# Side-chain replacements in a nanobody against an archaeal MBL fold metallo-hydrolase

The starting design is a 112-residue nanobody (VHH) that sits against strand and loop residues of an archaeal MBL fold metallo-hydrolase. All complexes described here are modelled, and the binding outcomes are predictions drawn from them, not measurements.

Target sequence: MHKIFIPGTAGDYESVCEGKSSGGIIIYGEKTIIIDPGIGFIVKSGLKKADLILISDNDLLYSNDTNALIKTFNAKICDNNYDNIKKIQNSFKIMTQKYILGYINNLKLTKSFAEEFKDTNILVLRCETITVDDMINLIEYINPELTILTGFKKNIDPIEYTRNLKKELQKYKKENIKTQIVAAKEQMTINPESYNIKLKQKSLKGFI

Starting binder sequence: EVQLVESGGGLVQAGGSLRLSCVASGIDISNNFLAWYRQPPGNERDWVATIGRSETLYADSVKGRFTVSRDNAKNTLYLQMNSLEPEDTATYYCWDRYSDIWGQGTLVTVSS

Numbering is sequential along each chain and follows no antibody scheme. In the binder's CDR1, Phe33 rests on target Met95 and Gln97 through Ile100, while framework Trp47 meets target Gln97. In CDR2, Thr50, Glu55 and Leu57 gather around target Met95, and Arg53 and Glu55 form salt bridges with target Glu115 and Lys93, respectively. Arg97 of CDR3 pairs with target Glu145. Each design is made from the best one so far, called the parent.

## 1. Binder position 52

This design has histidine in place of Gly52, a CDR2 residue that only grazes target Met95. Its affinity is estimated to be higher than that of the starting design, and it becomes the parent.

His52 lies against target Ile100 and Asp119 and hydrogen bonds to the latter. Binder Arg53 gains a salt bridge with Asp119, binder Glu55 no longer sits near that like charge, and the backbone of binder Asp60 hydrogen bonds to target Glu30. The gain probably reflects added packing and better partners for the Asp119 carboxylate.

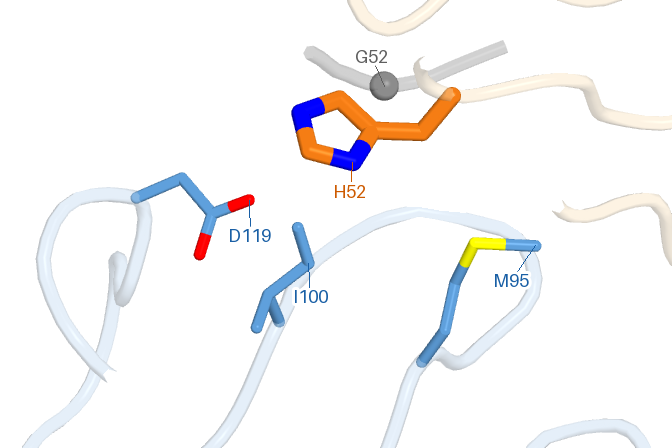
Histidine (orange) in place of Gly52 (gray), with target Met95, Ile100 and Asp119 in blue. Throughout, dashed lines are the polar contacts of just the one model drawn; a bond that most other predictions lack is treated as absent in the text.

## 2. Binder positions 53 and 58

The replacements are lysine in place of Arg53, which pairs with target Asp119, and phenylalanine in place of Tyr58, which has no stable target contact. Bearing both, the binder is predicted to bind more strongly, and both are carried forward.

Lys53 keeps the salt bridge and Phe58 makes no lasting contact, so the contacts do not explain the improvement.

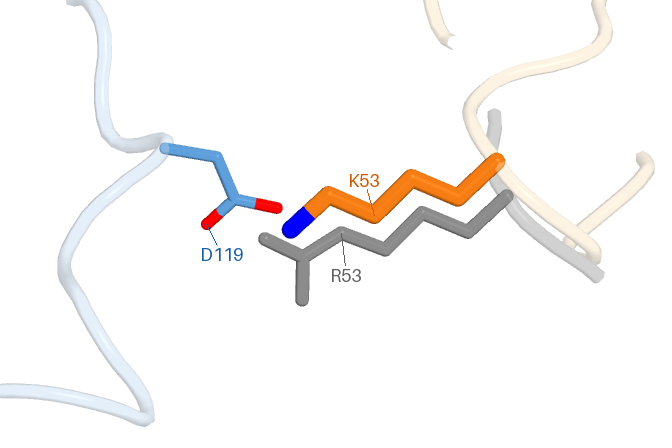
Lysine in place of Arg53, beside target Asp119.

## 3. Binder position 55

Threonine stands in place of Glu55, which lies against target Met95. This binder is predicted to be far looser than the parent and is set aside.

The pose shifts, with Thr55 still on Met95 and now hydrogen bonded to target Asp119. Binder His52 trades its earlier Asp119 hydrogen bond for one to that residue's backbone. Binder Lys53 loses its salt bridge, instead resting on Asp119 and bonding to the backbone of target Lys118, and binder Trp47 leaves target Glu30. In this background, the new hydrogen bond appears to come at the expense of a better polar network.

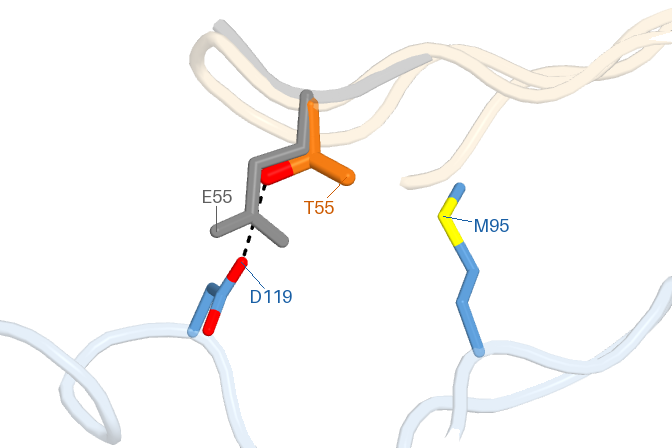
Threonine in place of Glu55 near target Met95 and Asp119, with the parent overlaid on the new pose.

## 4. Binder positions 33 and 55

This design combines tryptophan in place of Phe33, which covers target Gln97 through Ile100, with glutamine in place of Glu55, which touches target Met95. Predicted engagement of the target wanes sharply, and the parent stays.

No reliable pose emerges. The larger indole may fit poorly where the phenyl ring sits, but its effect cannot be separated from that of the glutamine.

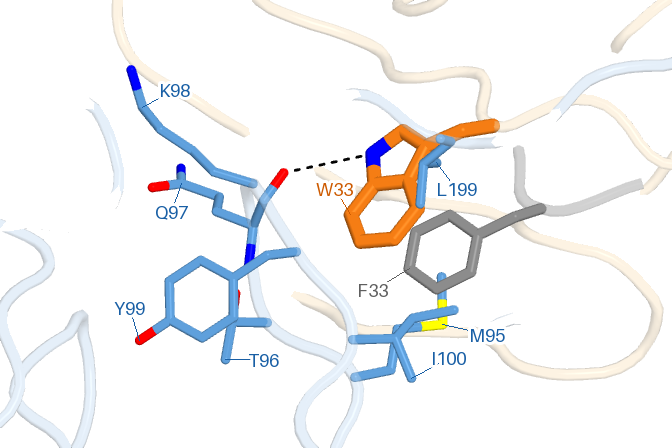
Tryptophan in place of Phe33, with target Met95 through Ile100 and Leu199.

## 5. Binder position 52

Asparagine is put in place of His52, which touches target Ile100 and hydrogen bonds to target Asp119. The estimated affinity is close to that of the parent, and histidine is retained.

Asn52 also bonds to Asp119, while contacting target Met95 and Ile100. This suggests that the position needs a hydrogen-bond donor of suitable reach more than it needs a ring.

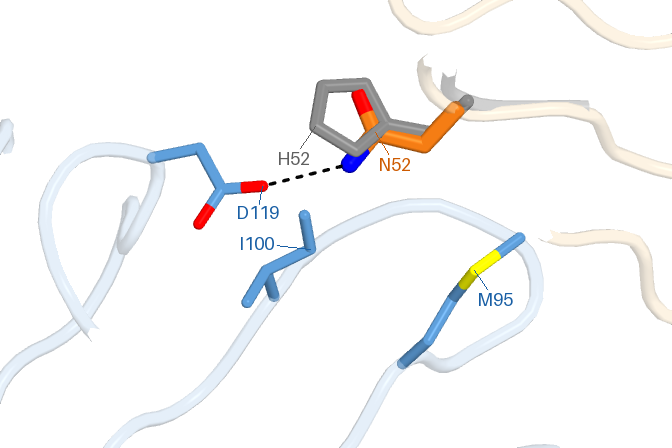
Asparagine in place of His52, with target Met95, Ile100 and Asp119.

## 6. Binder position 57

The replacement is serine in place of Leu57, a CDR2 residue nestled against target Asn84 and Thr96. Bearing it, the binder is expected to bind much less strongly, so leucine stays.

The binder cannot be placed with confidence. Serine is short and polar, and probably cannot supply the packing surface that leucine offers these loop residues.

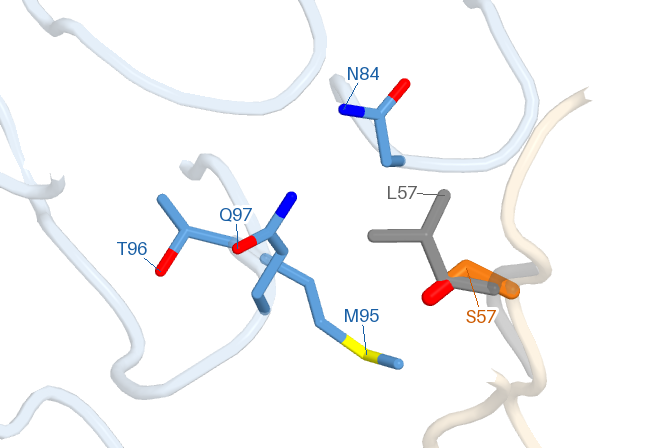
Serine in place of Leu57, overlaid on the parent's pose, with target Asn84 and Met95 through Gln97.

## 7. Binder positions 33 and 50

Here serine is in place of Phe33, the ring over target Gln97 through Ile100, and asparagine is in place of Thr50, which hydrogen bonds to the backbone of target Gln97. The binder is computed to be far looser than the parent, which is kept.

There is no dependable pose to inspect. Loss of the ring's nonpolar surface, a disturbed backbone hydrogen bond, or both could be responsible.

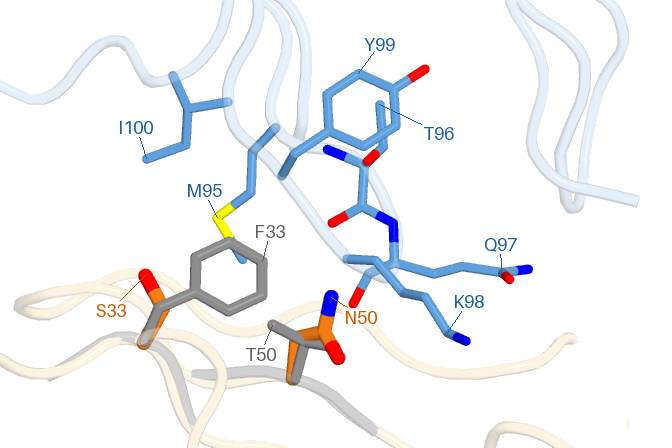
Serine in place of Phe33 and asparagine in place of Thr50, on the parent's pose, with target Met95 through Ile100.

## 8. Binder positions 28, 33, 55 and 99

This design carries threonine in place of Asp28, leucine in place of Phe33, serine in place of Glu55 and alanine in place of Ser99. Phe33 covers target Gln97 through Ile100 and Glu55 meets target Met95; the other two lack stable contacts. Modelled engagement wanes, and the parent is unchanged.

In a shifted pose, Leu33 reaches only target Lys98 and Tyr99, while Ser55 keeps Met95 and hydrogen bonds to target Asp119. As in design 3, the binder loses the original His52 and Lys53 bonds to Asp119 and the Trp47 contact with target Glu30. Binder Thr50 and Lys53 gain packing on target Gln97 and Asp119, respectively, and binder Arg97 bonds to the backbone of target Pro192, but these additions apparently do not compensate.

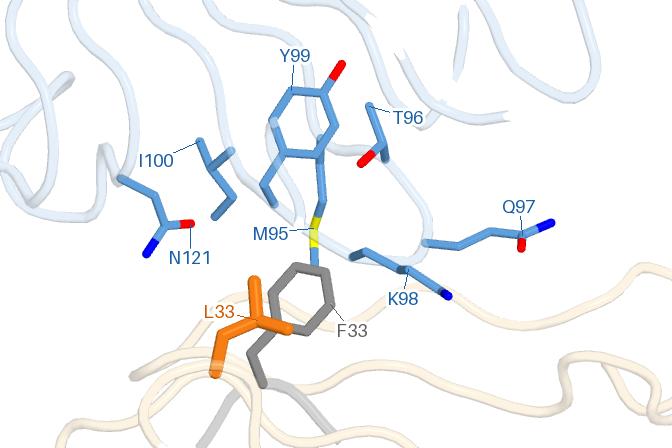
Leucine in place of Phe33, with target Met95 through Ile100 and Asn121.

## 9. Binder positions 33 and 50

Histidine in place of Phe33 is paired with serine in place of Thr50. The old residues cover target Gln97 through Ile100 and bond to the Gln97 backbone, respectively. Affinity is estimated to be far lower than the parent's, and neither replacement is kept.

The pose is uncertain. A ring and a hydroxyl remain, but both new side chains are less hydrophobic, which may weaken packing at either position.

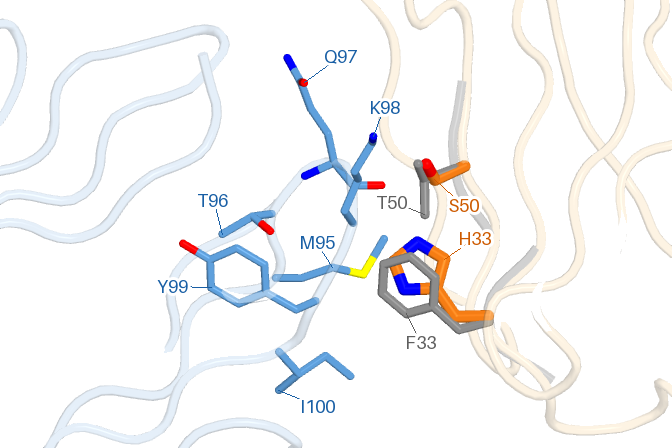
Histidine in place of Phe33 and serine in place of Thr50, on the parent's pose, with target Met95 through Ile100.

## 10. Binder positions 33 and 56

The design has isoleucine in place of Phe33, which spans target Gln97 through Ile100, and methionine in place of Thr56, which brushes target Met95. With these replacements, the binder is predicted to bind far less strongly, and the parent stands.

No trustworthy pose results. Isoleucine branches close to the backbone and may have an unsuitable shape, though the longer methionine could equally be at fault.

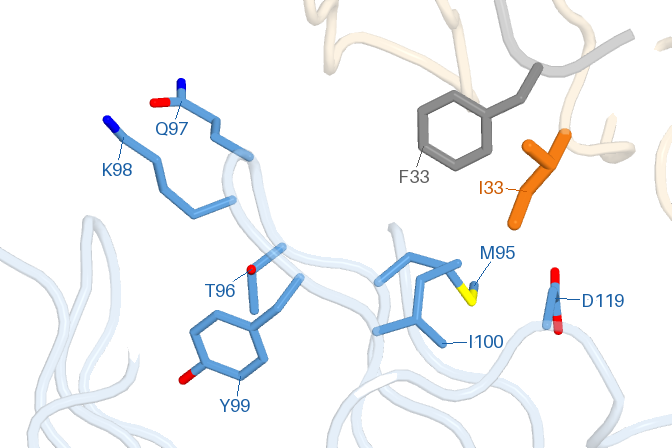
Isoleucine in place of Phe33, with target Met95 through Ile100 and Asp119.

## 11. Binder positions 59 and 97

Asparagine is in place of Ala59, which skims target Glu30, and leucine is in place of Arg97. The arginine pairs with target Glu145, bonds to the backbone of target Lys98 and lies along target Tyr99 and Asn121. This binder is expected to be much looser than the parent and is dropped.

Its placement is unresolved. Leucine's side chain can form neither a salt bridge nor a hydrogen bond, a plausible cause, although Asn59 may contribute.

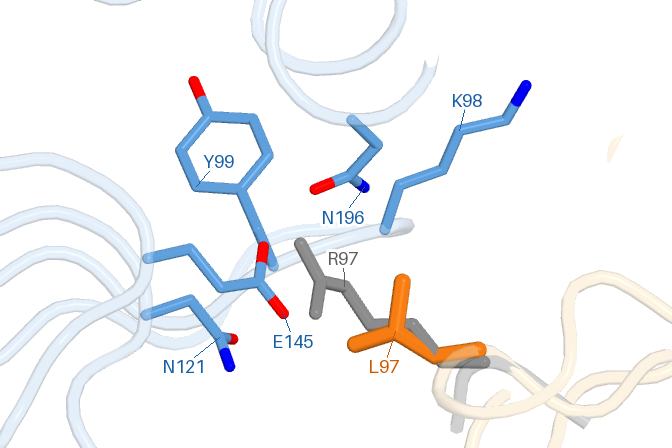
Leucine in place of Arg97, on the parent's pose, with target Lys98, Tyr99, Asn121, Glu145 and Asn196.

## 12. Binder positions 33, 55, 98 and 99

This design carries leucine in place of Phe33, threonine in place of Glu55, asparagine in place of Tyr98 and tyrosine in place of Ser99. Phe33 covers target Gln97 through Ile100 and Glu55 meets target Met95; the two CDR3 residues lack stable contacts. Predicted engagement intensifies, and the design becomes the parent.

Leu33 rests on target Lys98, Tyr99 and Ile100, and binder Thr50 picks up packing on target Gln97. Thr55 contacts target Asn84 and Met95 without bonding to target Asp119, so binder His52 and Lys53 keep their interactions. That may be why threonine fares differently here than in design 3. Binder Asn98 and Tyr99 make no lasting contacts, so any contribution from them is presumably indirect.

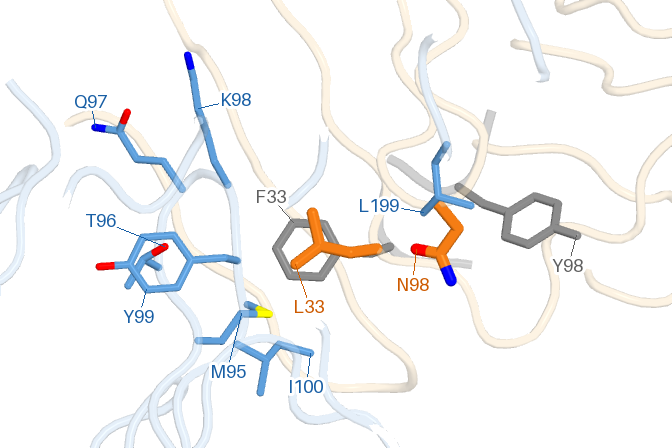
Leucine in place of Phe33 and asparagine in place of Tyr98, with target Met95 through Ile100 and Leu199.

## 13. Binder position 100

The replacement is leucine in place of Asp100, a CDR3 residue without a persistent target contact. Estimated affinity falls far below that of the parent, so aspartate is retained.

No reliable pose is found, and direct contacts do not explain the loss. The aspartate might support the shape of CDR3.

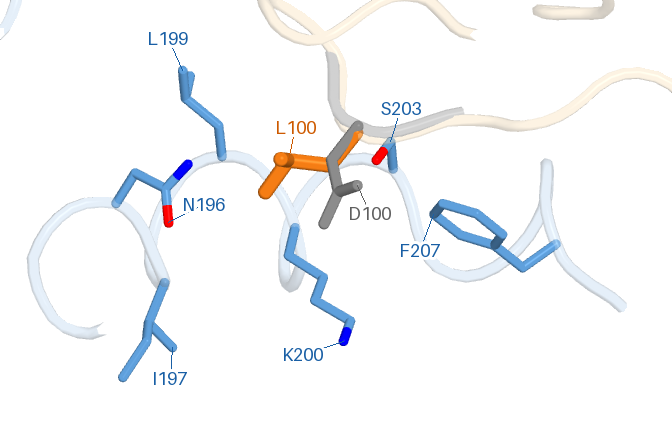
Leucine in place of Asp100, on the parent's pose, with target Asn196, Ile197, Leu199, Lys200, Ser203 and Phe207.

## 14. Binder position 55

Glutamate returns in place of Thr55, which touches target Asn84 and Met95. Bearing it, the binder is computed to bind less strongly, and threonine stays.

Glu55 keeps Met95 but not Asn84, and binder Thr50 loses its contact with Met95. In this background, the compact threonine seems to allow closer packing.

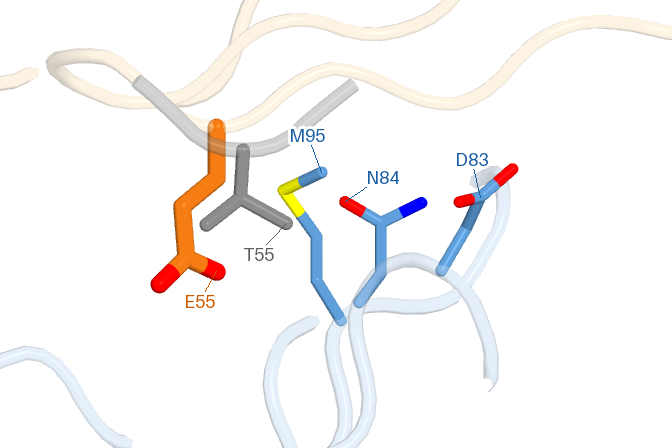
Glutamate in place of Thr55, with target Asp83, Asn84 and Met95.

## 15. Binder position 53

Arginine returns in place of Lys53, the salt-bridge partner of target Asp119. The binder is predicted to be looser than the parent, which keeps its lysine.

Arg53 forms the same bridge, leaving the difference unexplained by contacts. This single replacement does suggest that lysine contributes to the gain in design 2.

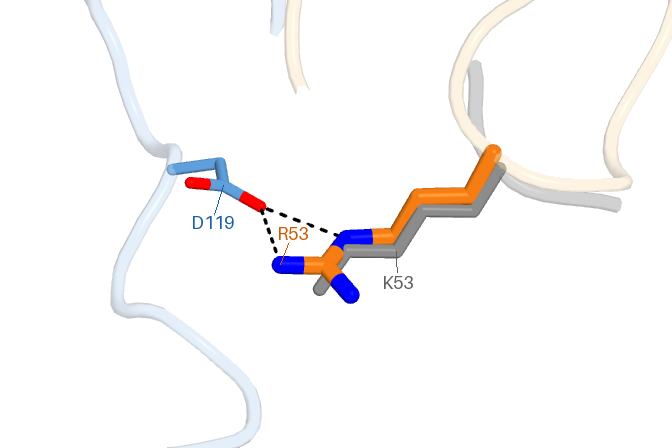
Arginine in place of Lys53, beside target Asp119.

## 16. Binder positions 57, 95, 97 and 99

The design has methionine in place of Leu57, phenylalanine in place of Trp95, histidine in place of Arg97 and methionine in place of binder Tyr99. Leu57 touches target Asn84 and Thr96, Trp95 touches target Lys98, and Arg97 engages target Lys98, Tyr99, Asn121 and Glu145; binder Tyr99 has no stable contact. Modelled engagement wanes steeply, and the parent remains.

No pose can be assigned with confidence. Histidine, shorter and mostly neutral, is unlikely to preserve the Glu145 salt bridge, but the other replacements may share the blame.

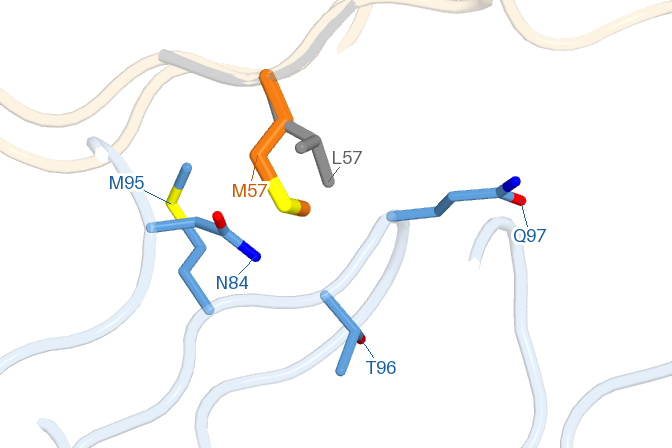
Methionine in place of Leu57, on the parent's pose, with target Asn84 and Met95 through Gln97.

## The final design

Design 12 is the best overall. Its interface is confidently modelled, and it is predicted to bind far more strongly than the starting design, from which it differs by Leu33, His52, Lys53, Thr55, Phe58, Asn98 and Tyr99.

Final binder sequence: EVQLVESGGGLVQAGGSLRLSCVASGIDISNNLLAWYRQPPGNERDWVATIHKSTTLFADSVKGRFTVSRDNAKNTLYLQMNSLEPEDTATYYCWDRNYDIWGQGTLVTVSS

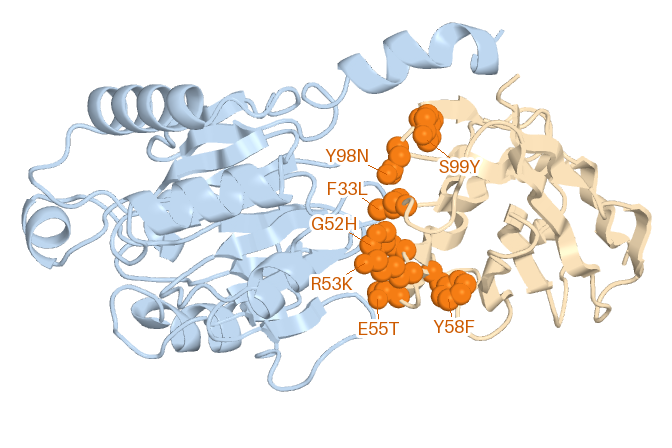
The final complex, with the target in pale blue, the binder in pale orange and side chains that differ from the start as orange spheres.

## What the predictions favor

The predictions favor a binder that packs along target Met95 through Ile100 and pairs with target Asp119 and Glu145. Asp119 is best served by a hydrogen-bond donor at binder position 52, histidine or asparagine, and by lysine rather than arginine at 53. Glu145 pairs with binder Arg97, although that residue is only ever replaced alongside others.

The favored packing uses binder Leu57, Thr50 with its hydrogen bond to the target backbone, and phenylalanine or leucine at 33, supported by binder Tyr37, Trp47 and Trp95. Positions 33 and 50 are never changed alone, so those preferences are tentative. Threonine at 55 is favored in the background where it packs against target Asn84 and Met95.

The predictions argue against serine at binder position 57, against tryptophan, isoleucine or polar residues at 33 in the combinations tried, and against leucine in place of Asp100, despite that residue's lack of steady contacts. They also disfavor a hydroxyl at 55 when it bonds to target Asp119 and the binder's His52 and Lys53 lose their usual hold on that residue.